# Reshaping an antibody Fv against a glutamate ligase

A glutamate, set among other acidic residues on the face of a helix, marks this site on UDP-N-acetylmuramoylalanine--D-glutamate ligase from Alicyclobacillus. The target sequence may represent only one domain of the enzyme. All structures and changes in binding described here come from computer prediction, not from experiment.

Target: MESIKKLEVCISNLEVGTQMVWDRIGELFPDIRLIRWGCLGYCHRCIHVPYVLLNDTEYIEAQTVEELLEKVIDRIEKGSVHE

Starting Fv: VH: QVQLQQSGADLVRPGASVKLSCTASGFKYAVRGMHWVKQRPEQGLEWIGRIRPGLGLTKYAPKFQDKATLTADTSSNTAYLQLSSLTSEDTAVYYCGRQFKAISWGQGTTLTVSS VL: DIVMTQSQKLMSTSVGDRVSITCKASQIVGEDVAWYQQKPGQSPKPLIYLASNRATGVPDRFTGSGSGTDFTLTINNVQSDDLADYFCLQDNSESATFGAGTKLELK

The predicted pose of the binder on its target:
């Protein structure tokens, strides 16, 4: 199980509400790189639901930004973050 | 590693309320989830809920929504489980658990509700 | 709510055997399943998280498998120290649910 080192967002998705997730994860897990992209390749989802990409490959979405935040934190906690 | 110290055994009367505590050491937490579970004698484990202390986010199992209140004090790394309107069915061992990869559980607090 | 079903409440085995304990979720849960061992008078001890990852200090003879709805804890080369109750747990960002447990005893 790989630890989470990056959280990546699509700039358009920040307007759907993902900015809150970006801000909170940045405050709470300062060792995680936060990366913005113009396009992550999920454009058909980008205007409908908040989502992030973790470690280049792991896609997480939710119906609300609060739910997304909780999913992301849950994933970070279950991953191998250094002791 | 995270070490969890739970409050000591308690004996209370029906109708009262009780507040159980769970103090984490080894890490400071604003965000890590603290789970609470109930185990009645010779029965399985029931999840009560989870709190993320720094965020004030809580989730409860439906069975416990009117019974349990989860709070935390981040300055002391302590989570609390308050149980209200106690009955004999609340007699159990209560565990707290902190997520880091797997959930690691505390030593348990025995609550006895007796008239 | 998600129900986690452990259909066997009691399993009898012998030292050296291979035992498989199963857990079935009432809906798809991905890999959000963990396994715990509990001996009388003790806290639950984590064995497996995210369906297949061993927790720290857990011997290689314990393996977890499955995804979706069907999950298995396999104990190879059962030892007398493995007498315990075994619980599956589904947990995610919304909720958590334990199975009712499987007691493992020696013949």
């Amino acid at each position: 199980m790989e630890s989470i080192k990056k959280l990546e967002v699509c700039i358009s998705n920040l307007e759907v509400g993902t900015q809150m997730v970006w801000d909170r994860i940045g405050e709470l897990f300062p060792d995680i790189r936060l990366i913005r992209w113009g396009c992550l390749g999920y454009c058909h989802r980008c205007i409908h639901v908040p989502y992030v990409l973790l470690n280049d490959t792991e896609y997480i979405e939710a119906q609300t930004v609060e739910e997304l935040l909780e999913k992301v934190i849950d994933r970070i906690e279950k991953g191998s973050v250094h002791e | 590693q995270v070490q969890l110290q739970q409050s000591g055994a308690d004996l209370v009367r029906p109708g009262a309320s009780v507040k159980l505590s769970c103090t984490a050491s080894g890490f400071k937490y604003a965000v890590r989830g603290m789970h609470w579970v109930k185990q009645r004698p010779e029965q399985g484990l029931e999840w009560i809920g989870r709190i993320r202390p720094g965020l004030g986010l809580t989730k409860y199992a439906p069975k416990f929504q009117d019974k349990a209140t989860l709070t935390a004090d981040t300055s002391s790394n302590t989570a609390y489980l308050q149980l209200s309107s106690l009955t004999s069915e609340d007699t159990a061992v209560y565990y707290c658990g902190r997520q880091f990869k797997a959930i690691s559980w505390g030593q348990g607090t025995t609550l006895t509700v007796s008239s | 709510d998600i129900v986690m079903t452990q259909s066997q409440k009691l399993m009898s085995t012998s030292v050296g055997d291979r035992v498989s304990i199963t857990c079935k979720a009432s809906q798809i849960v991905g890999e959000d399943v963990a396994w715990y061992q509990q001996k009388p008078g003790q806290s639950p001890k984590p064995l497996i998280y995210l369906a297949s990852n061993r927790a720290t200090g857990v011997p290689d003879r314990f393996t977890g498998s499955g995804s979706g709805t069907d999950f298995t804890l396999t104990i190879n080369n059962v030892q007398s120290d493995d007498l315990a109750d075994y619980f599956c747990l589904q947990d995610n960002s919304e909720s958590a649910t334990f199975g009712a447990g499987t007691k493992l005893e020696l013949k």

Numbering is sequential along each chain. H: and L: mark the antibody's heavy and light chains, and unprefixed residues belong to the target. The glutamate, Glu70, initially forms salt bridges with H:Arg50 and H:Arg52. Nearby lie Leu69, Ile73, Glu77, Lys78 and a tail running from Ser80 to Glu83. Each design is made from, and compared with, the best so far, called the parent.

1. H:F100I replaces a CDR-H3 phenylalanine that rests against Val81, His82 and Glu83. The swap is predicted to leave the stability of the complex essentially unchanged, and the parent stays. Isoleucine only grazes those residues and Glu77, suggesting that the ring's packing against the tail is dispensable.

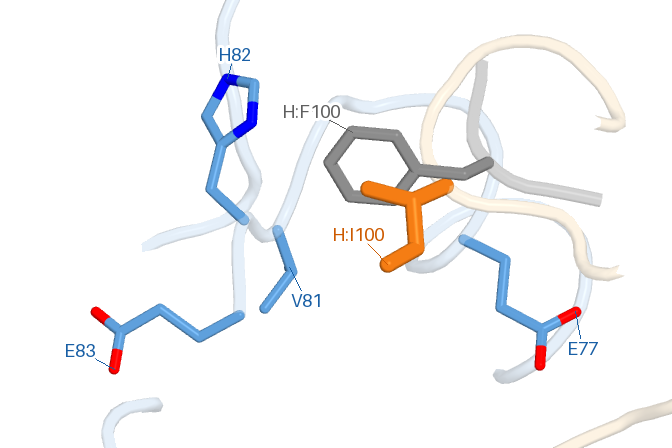
H:F100I beside Glu77, Val81, His82 and Glu83, with the old side chain gray, the new one orange and target residues blue. Here and below, any dashes link polar atoms that lie close in one sampled model; the text follows the consensus of the predictions, so the two can differ.

2. H:L55V shortens a CDR-H2 leucine that lies against Leu28. Predicted stability is about the same, so the swap is not kept. Valine meets Arg24, Leu69 and Ile73 instead, apparently trading one largely hydrophobic contact for another of similar worth.

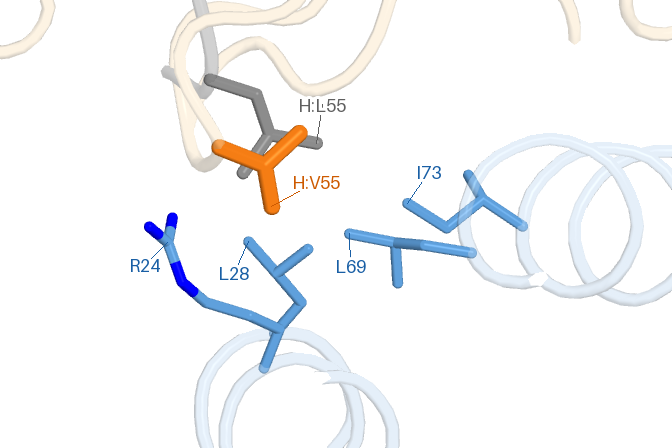
H:L55V with Arg24, Leu28, Leu69 and Ile73.

3. H:Y29T/H:L57Y changes a tyrosine with no persistent target contact and a leucine that touches Glu70. The pair is predicted to stabilize the complex and becomes the parent. H:Tyr57 covers Leu69 as well as Glu70, while H:Thr29 stays out of contact and H:Gln99 leaves Lys78. The broad ring plausibly buries more helix surface, although neither swap is tested alone.

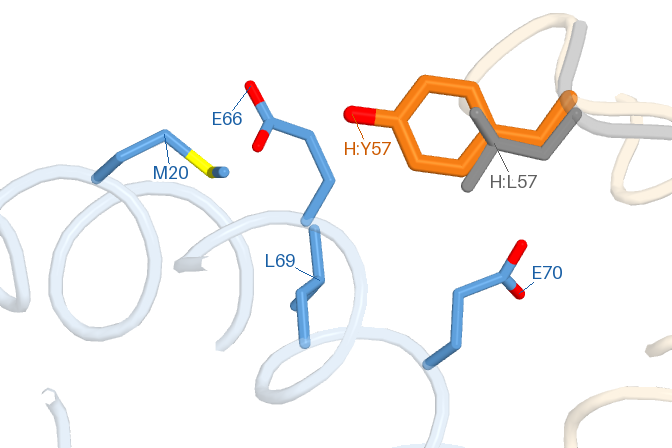
H:L57Y with Met20, Glu66, Leu69 and Glu70.

4. H:R32Y/H:Y57E replaces an arginine that brushes Phe29, Glu77 and the tail, along with the tyrosine over Leu69 and Glu70. This design is predicted to destabilize the complex and is discarded. No reliable binding arrangement emerges, so its contacts cannot be read. Removing a positive charge and adding a negative one probably suits this acidic surface poorly.

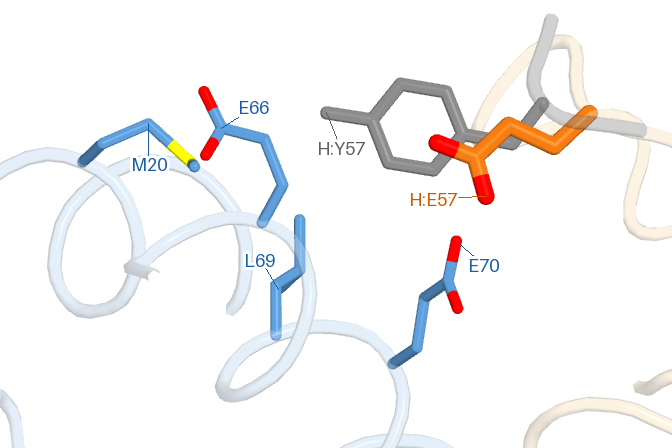
H:Y57E with Met20, Glu66, Leu69 and Glu70.

5. H:F27M/H:F100L exchanges two phenylalanines, the first skimming Glu83 and the second lying along the tail. Destabilization is predicted, and the parent stands. H:Met27 has no lasting contact, H:Leu100 retains only Glu83, and H:Lys101 loses its backbone hydrogen bond to Glu77, though H:Val31 gains Leu28. Since isoleucine was tolerated at H:100, losing that ring is unlikely to be the whole explanation.

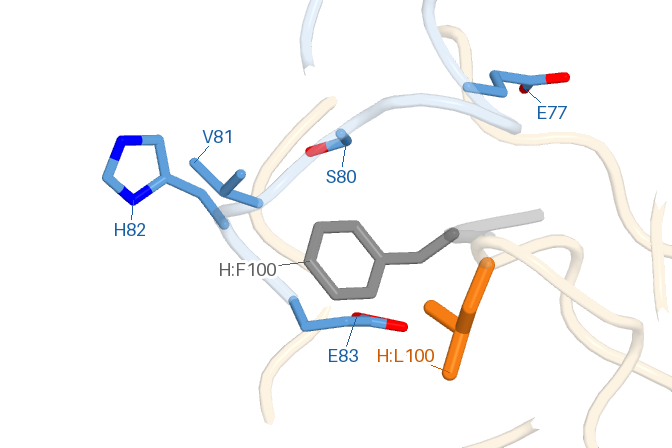
H:F100L with Glu77, Ser80, Val81, His82 and Glu83.

6. L:L50I/L:S93Y alters a leucine against Met1 and Lys78 and a serine against Glu70 and Lys71. Together the swaps are predicted to stabilize the complex, and both are carried forward. L:Ile50 keeps the same partners, whereas L:Tyr93 spreads across Glu67, Glu70, Lys71 and Asp74 and hydrogen-bonds to Glu67. L:Asp91 also no longer sits near the like charge of Asp74. Tyrosine is the likelier contributor, since its ring can cover the stems of charged side chains while its hydroxyl binds a carboxylate.

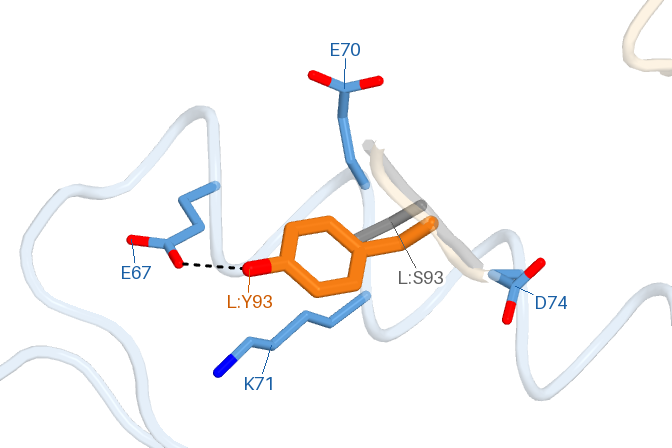
L:S93Y with Glu67, Glu70, Lys71 and Asp74.

7. H:Q99G removes a side chain that leans on Glu77. The swap is predicted to destabilize the complex and is not adopted. Glycine makes no stable contact. H:Phe100 gains Glu77 and L:Tyr49 gains Val81, but H:Val2 leaves Glu83, and hydrogen bonds from H:Arg32 to Ser80 and from the H:Gly33 backbone to Glu77 disappear. In this parent, the cost may lie in unsettling the neighboring CDR-H1.

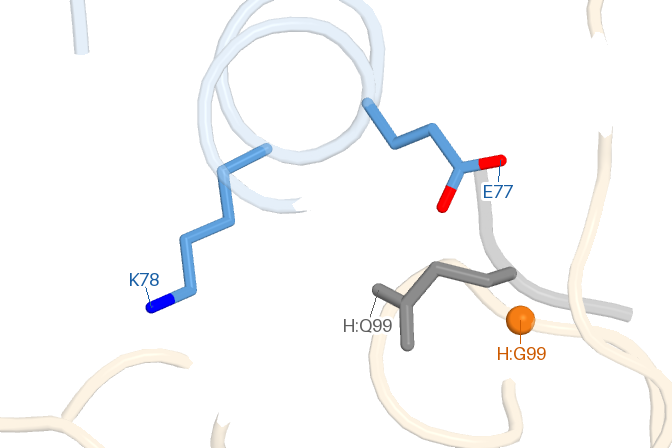
H:Q99G with Glu77 and Lys78.

8. H:F100I/L:D91H changes the phenylalanine along the tail and an aspartate that holds Lys78 by a salt bridge and a backbone hydrogen bond. The predicted effect is neutral, leaving the parent in place. H:Ile100 again makes only glancing contact, and L:His91 packs against Lys78, keeping the backbone bond. New hydrogen bonds from H:Gln99 to Asp74 and Glu77 may offset the loss of the L:Asp91 salt bridge and of another between H:Arg98 and Glu83.

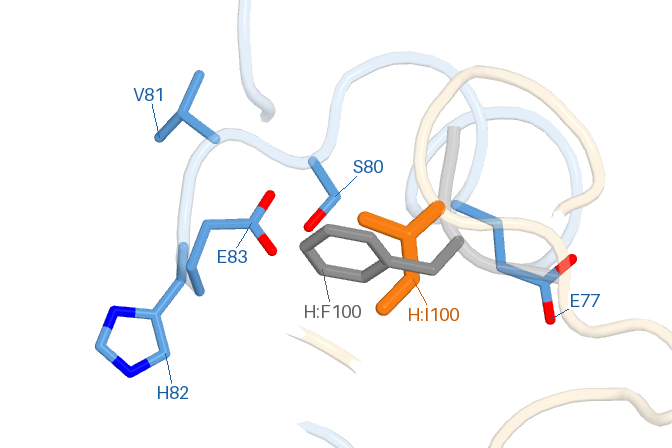
H:F100I with Glu77, Ser80, Val81, His82 and Glu83.

9. H:K28T/H:I103L involves two residues with no regular hold on the target. The design is predicted to destabilize the complex and is set aside. Neither replacement engages the target. H:Leu55 loses Arg24 and Leu69, while H:Val31 gains Phe29 and L:Tyr49 gains Met1. These shifts do not clearly explain the result, which may reflect altered loop shape.

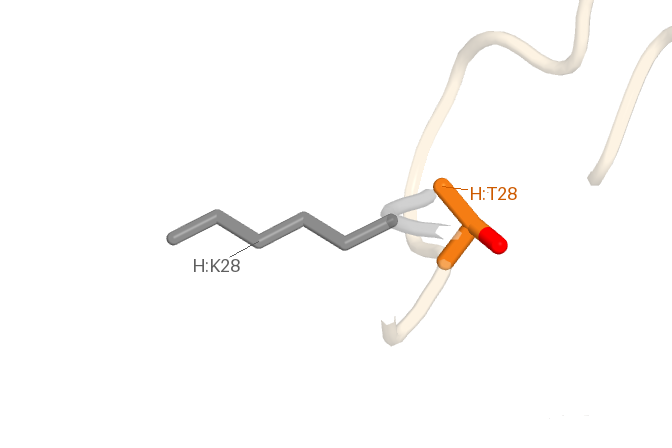
H:K28T, with the old binder laid onto the new pose and no target residue near enough to draw.

10. H:V31T/H:L55V replaces a valine on Leu28 and a leucine on Arg24, Leu28 and Leu69. The combination is predicted to stabilize the complex strongly and takes over as parent. H:Thr31 now lies against Phe29, and H:Val55 against Leu69 and Ile73. These compact, branched side chains may seat the loops better. H:L55V alone was neutral in an earlier parent, so the gain could come from threonine, the pairing or the changed surroundings.

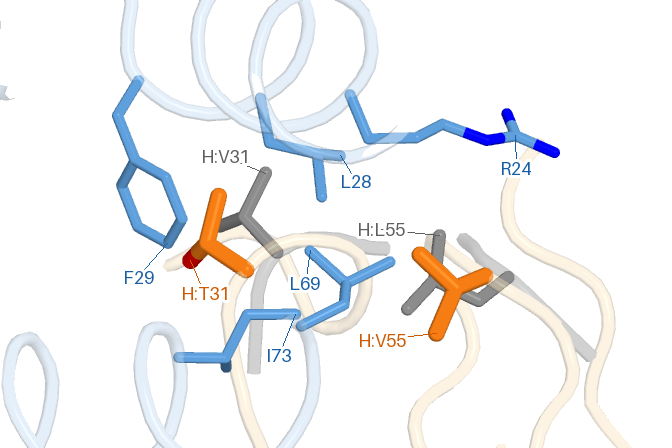
H:V31T/H:L55V with Arg24, Leu28, Phe29, Leu69 and Ile73.

11. H:Y57D/H:R98S replaces the tyrosine, now against Glu66 and Glu70, and an arginine salt-bridged to Glu83. A large destabilization is predicted, and the parent is retained. H:Asp57 puts negative charge beside Glu70, which loses its salt bridges to H:Arg50 and H:Arg52. H:Ser98 falls out of contact, and H:Thr31 leaves Phe29. Despite fresh contacts elsewhere, repulsion and lost charge pairing probably dominate.

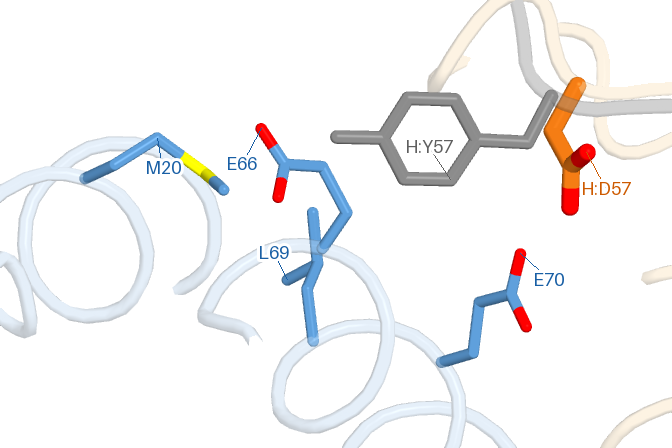
H:Y57D with Met20, Glu66, Leu69 and Glu70.

12. H:Q99G again removes the glutamine resting on Glu77, now in a parent carrying H:Thr31 and H:Val55. Here it is predicted to stabilize the complex, and it is kept. Glycine itself has no steady partner, but H:Arg32 settles against Glu77 and hydrogen-bonds to the backbone of Ser80 and Glu83. H:Phe100 releases Ser80 and His82, and H:Lys101 loses its backbone bond to Glu77. Comparison with design 7 suggests that the freed space helps only when CDR-H1 is placed to use it.

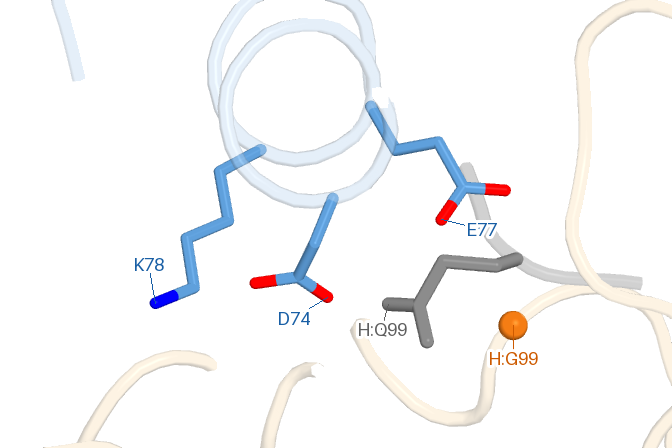
H:Q99G with Asp74, Glu77 and Lys78.

13. H:A102I/L:Y49L enlarges an alanine that just reaches Val81 and replaces a framework tyrosine that touches Val81 and hydrogen-bonds to His82. The pair is predicted to destabilize the complex severely and is dropped. The antibody's placement becomes uncertain. Crowding by isoleucine or loss of the tyrosine's ring and hydroxyl could be responsible.

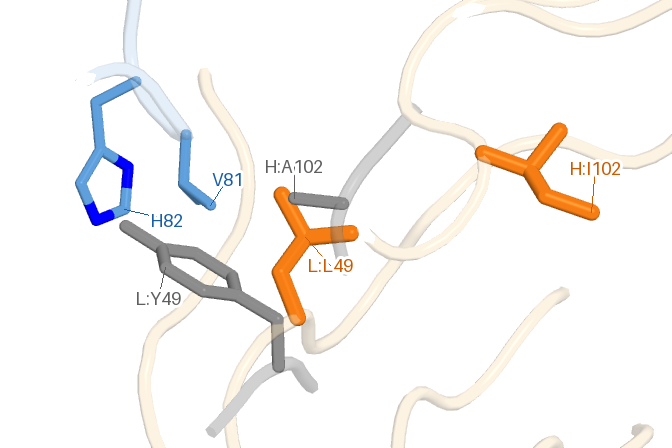
H:A102I/L:Y49L with Val81 and His82.

14. H:A30L/H:Y57S changes an alanine in faint contact with Leu28 and the tyrosine spanning Glu66, Leu69 and Glu70. Marked destabilization is predicted, so the parent remains. H:Ser57 hydrogen-bonds to Glu70, but H:Leu30 finds no steady partner. H:Thr31 leaves Phe29, H:Arg32 loses its bond to Glu83, and H:Arg52 stops packing against Glu70. A hydroxyl seems a poor substitute for the whole ring, though leucine may also disturb CDR-H1.

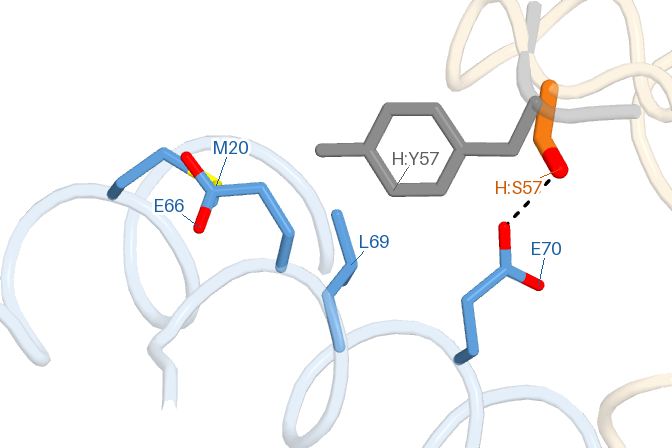
H:Y57S with Met20, Glu66, Leu69 and Glu70.

15. H:R50G/L:Y93N removes an arginine paired with Glu70 and the tyrosine covering Glu67, Glu70, Lys71 and Asp74. These swaps are predicted to destabilize the complex greatly and are not retained. The model yields no trustworthy bound structure. Stripping both charge pairing and packing from around Glu70 is a likely cause, but their shares cannot be separated.

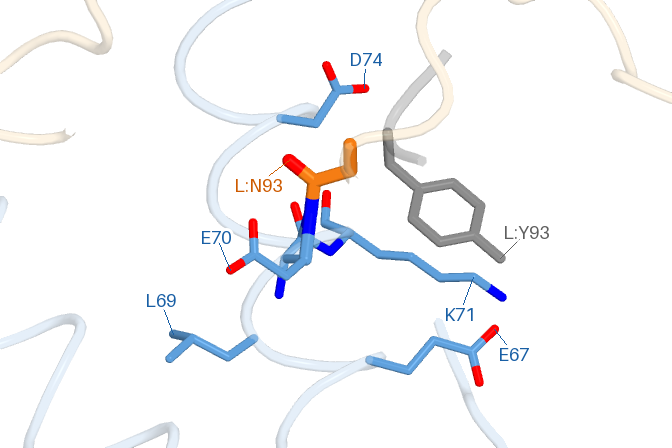
L:Y93N with Glu67, Leu69, Glu70, Lys71 and Asp74.

Design 12 is the best overall, carrying H:Y29T/H:V31T/H:L55V/H:L57Y/H:Q99G/L:L50I/L:S93Y. Its interface is modelled with confidence, and its complex is predicted to be far more stable than the starting one.

Final Fv: VH: QVQLQQSGADLVRPGASVKLSCTASGFKTATRGMHWVKQRPEQGLEWIGRIRPGVGYTKYAPKFQDKATLTADTSSNTAYLQLSSLTSEDTAVYYCGRGFKAISWGQGTTLTVSS VL: DIVMTQSQKLMSTSVGDRVSITCKASQIVGEDVAWYQQKPGQSPKPLIYIASNRATGVPDRFTGSGSGTDFTLTINNVQSDDLADYFCLQDNYESATFGAGTKLELK

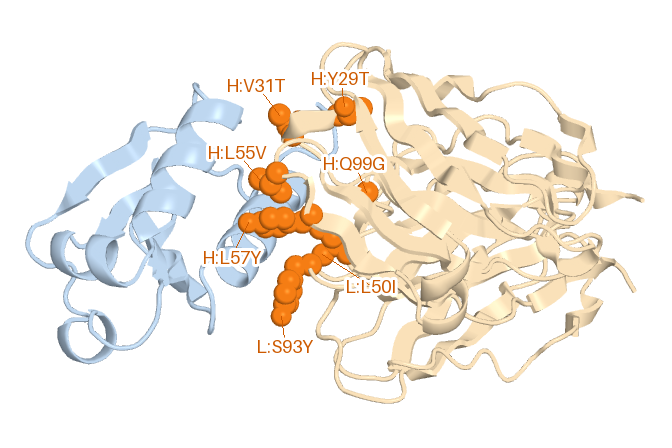
The final complex, with the target pale blue, the antibody pale orange and side chains that differ from the start as orange spheres.

The predictions favor positive charge and broad aromatic cover on the acidic helix. H:Arg50 and H:Arg52 pair with Glu70, with tyrosines at H:57 and L:93 alongside, while H:Lys101 pairs with Asp74 and L:Asp32 with Lys78. Compact side chains suit the hydrophobic patch, with H:Thr31 on Phe29 and H:Val55 on Leu69 and Ile73. The tail is held by hydrogen bonds from H:Arg32, H:Arg98 and L:Tyr49, whereas a ring at H:100 appears optional. Glycine at H:99 is favored only with H:Thr31 and H:Val55 in place. On the evidence of paired swaps, the predictions disfavor acidic or small residues at H:57, added bulk at H:30 or H:102, and loss of the interface arginines or tyrosines.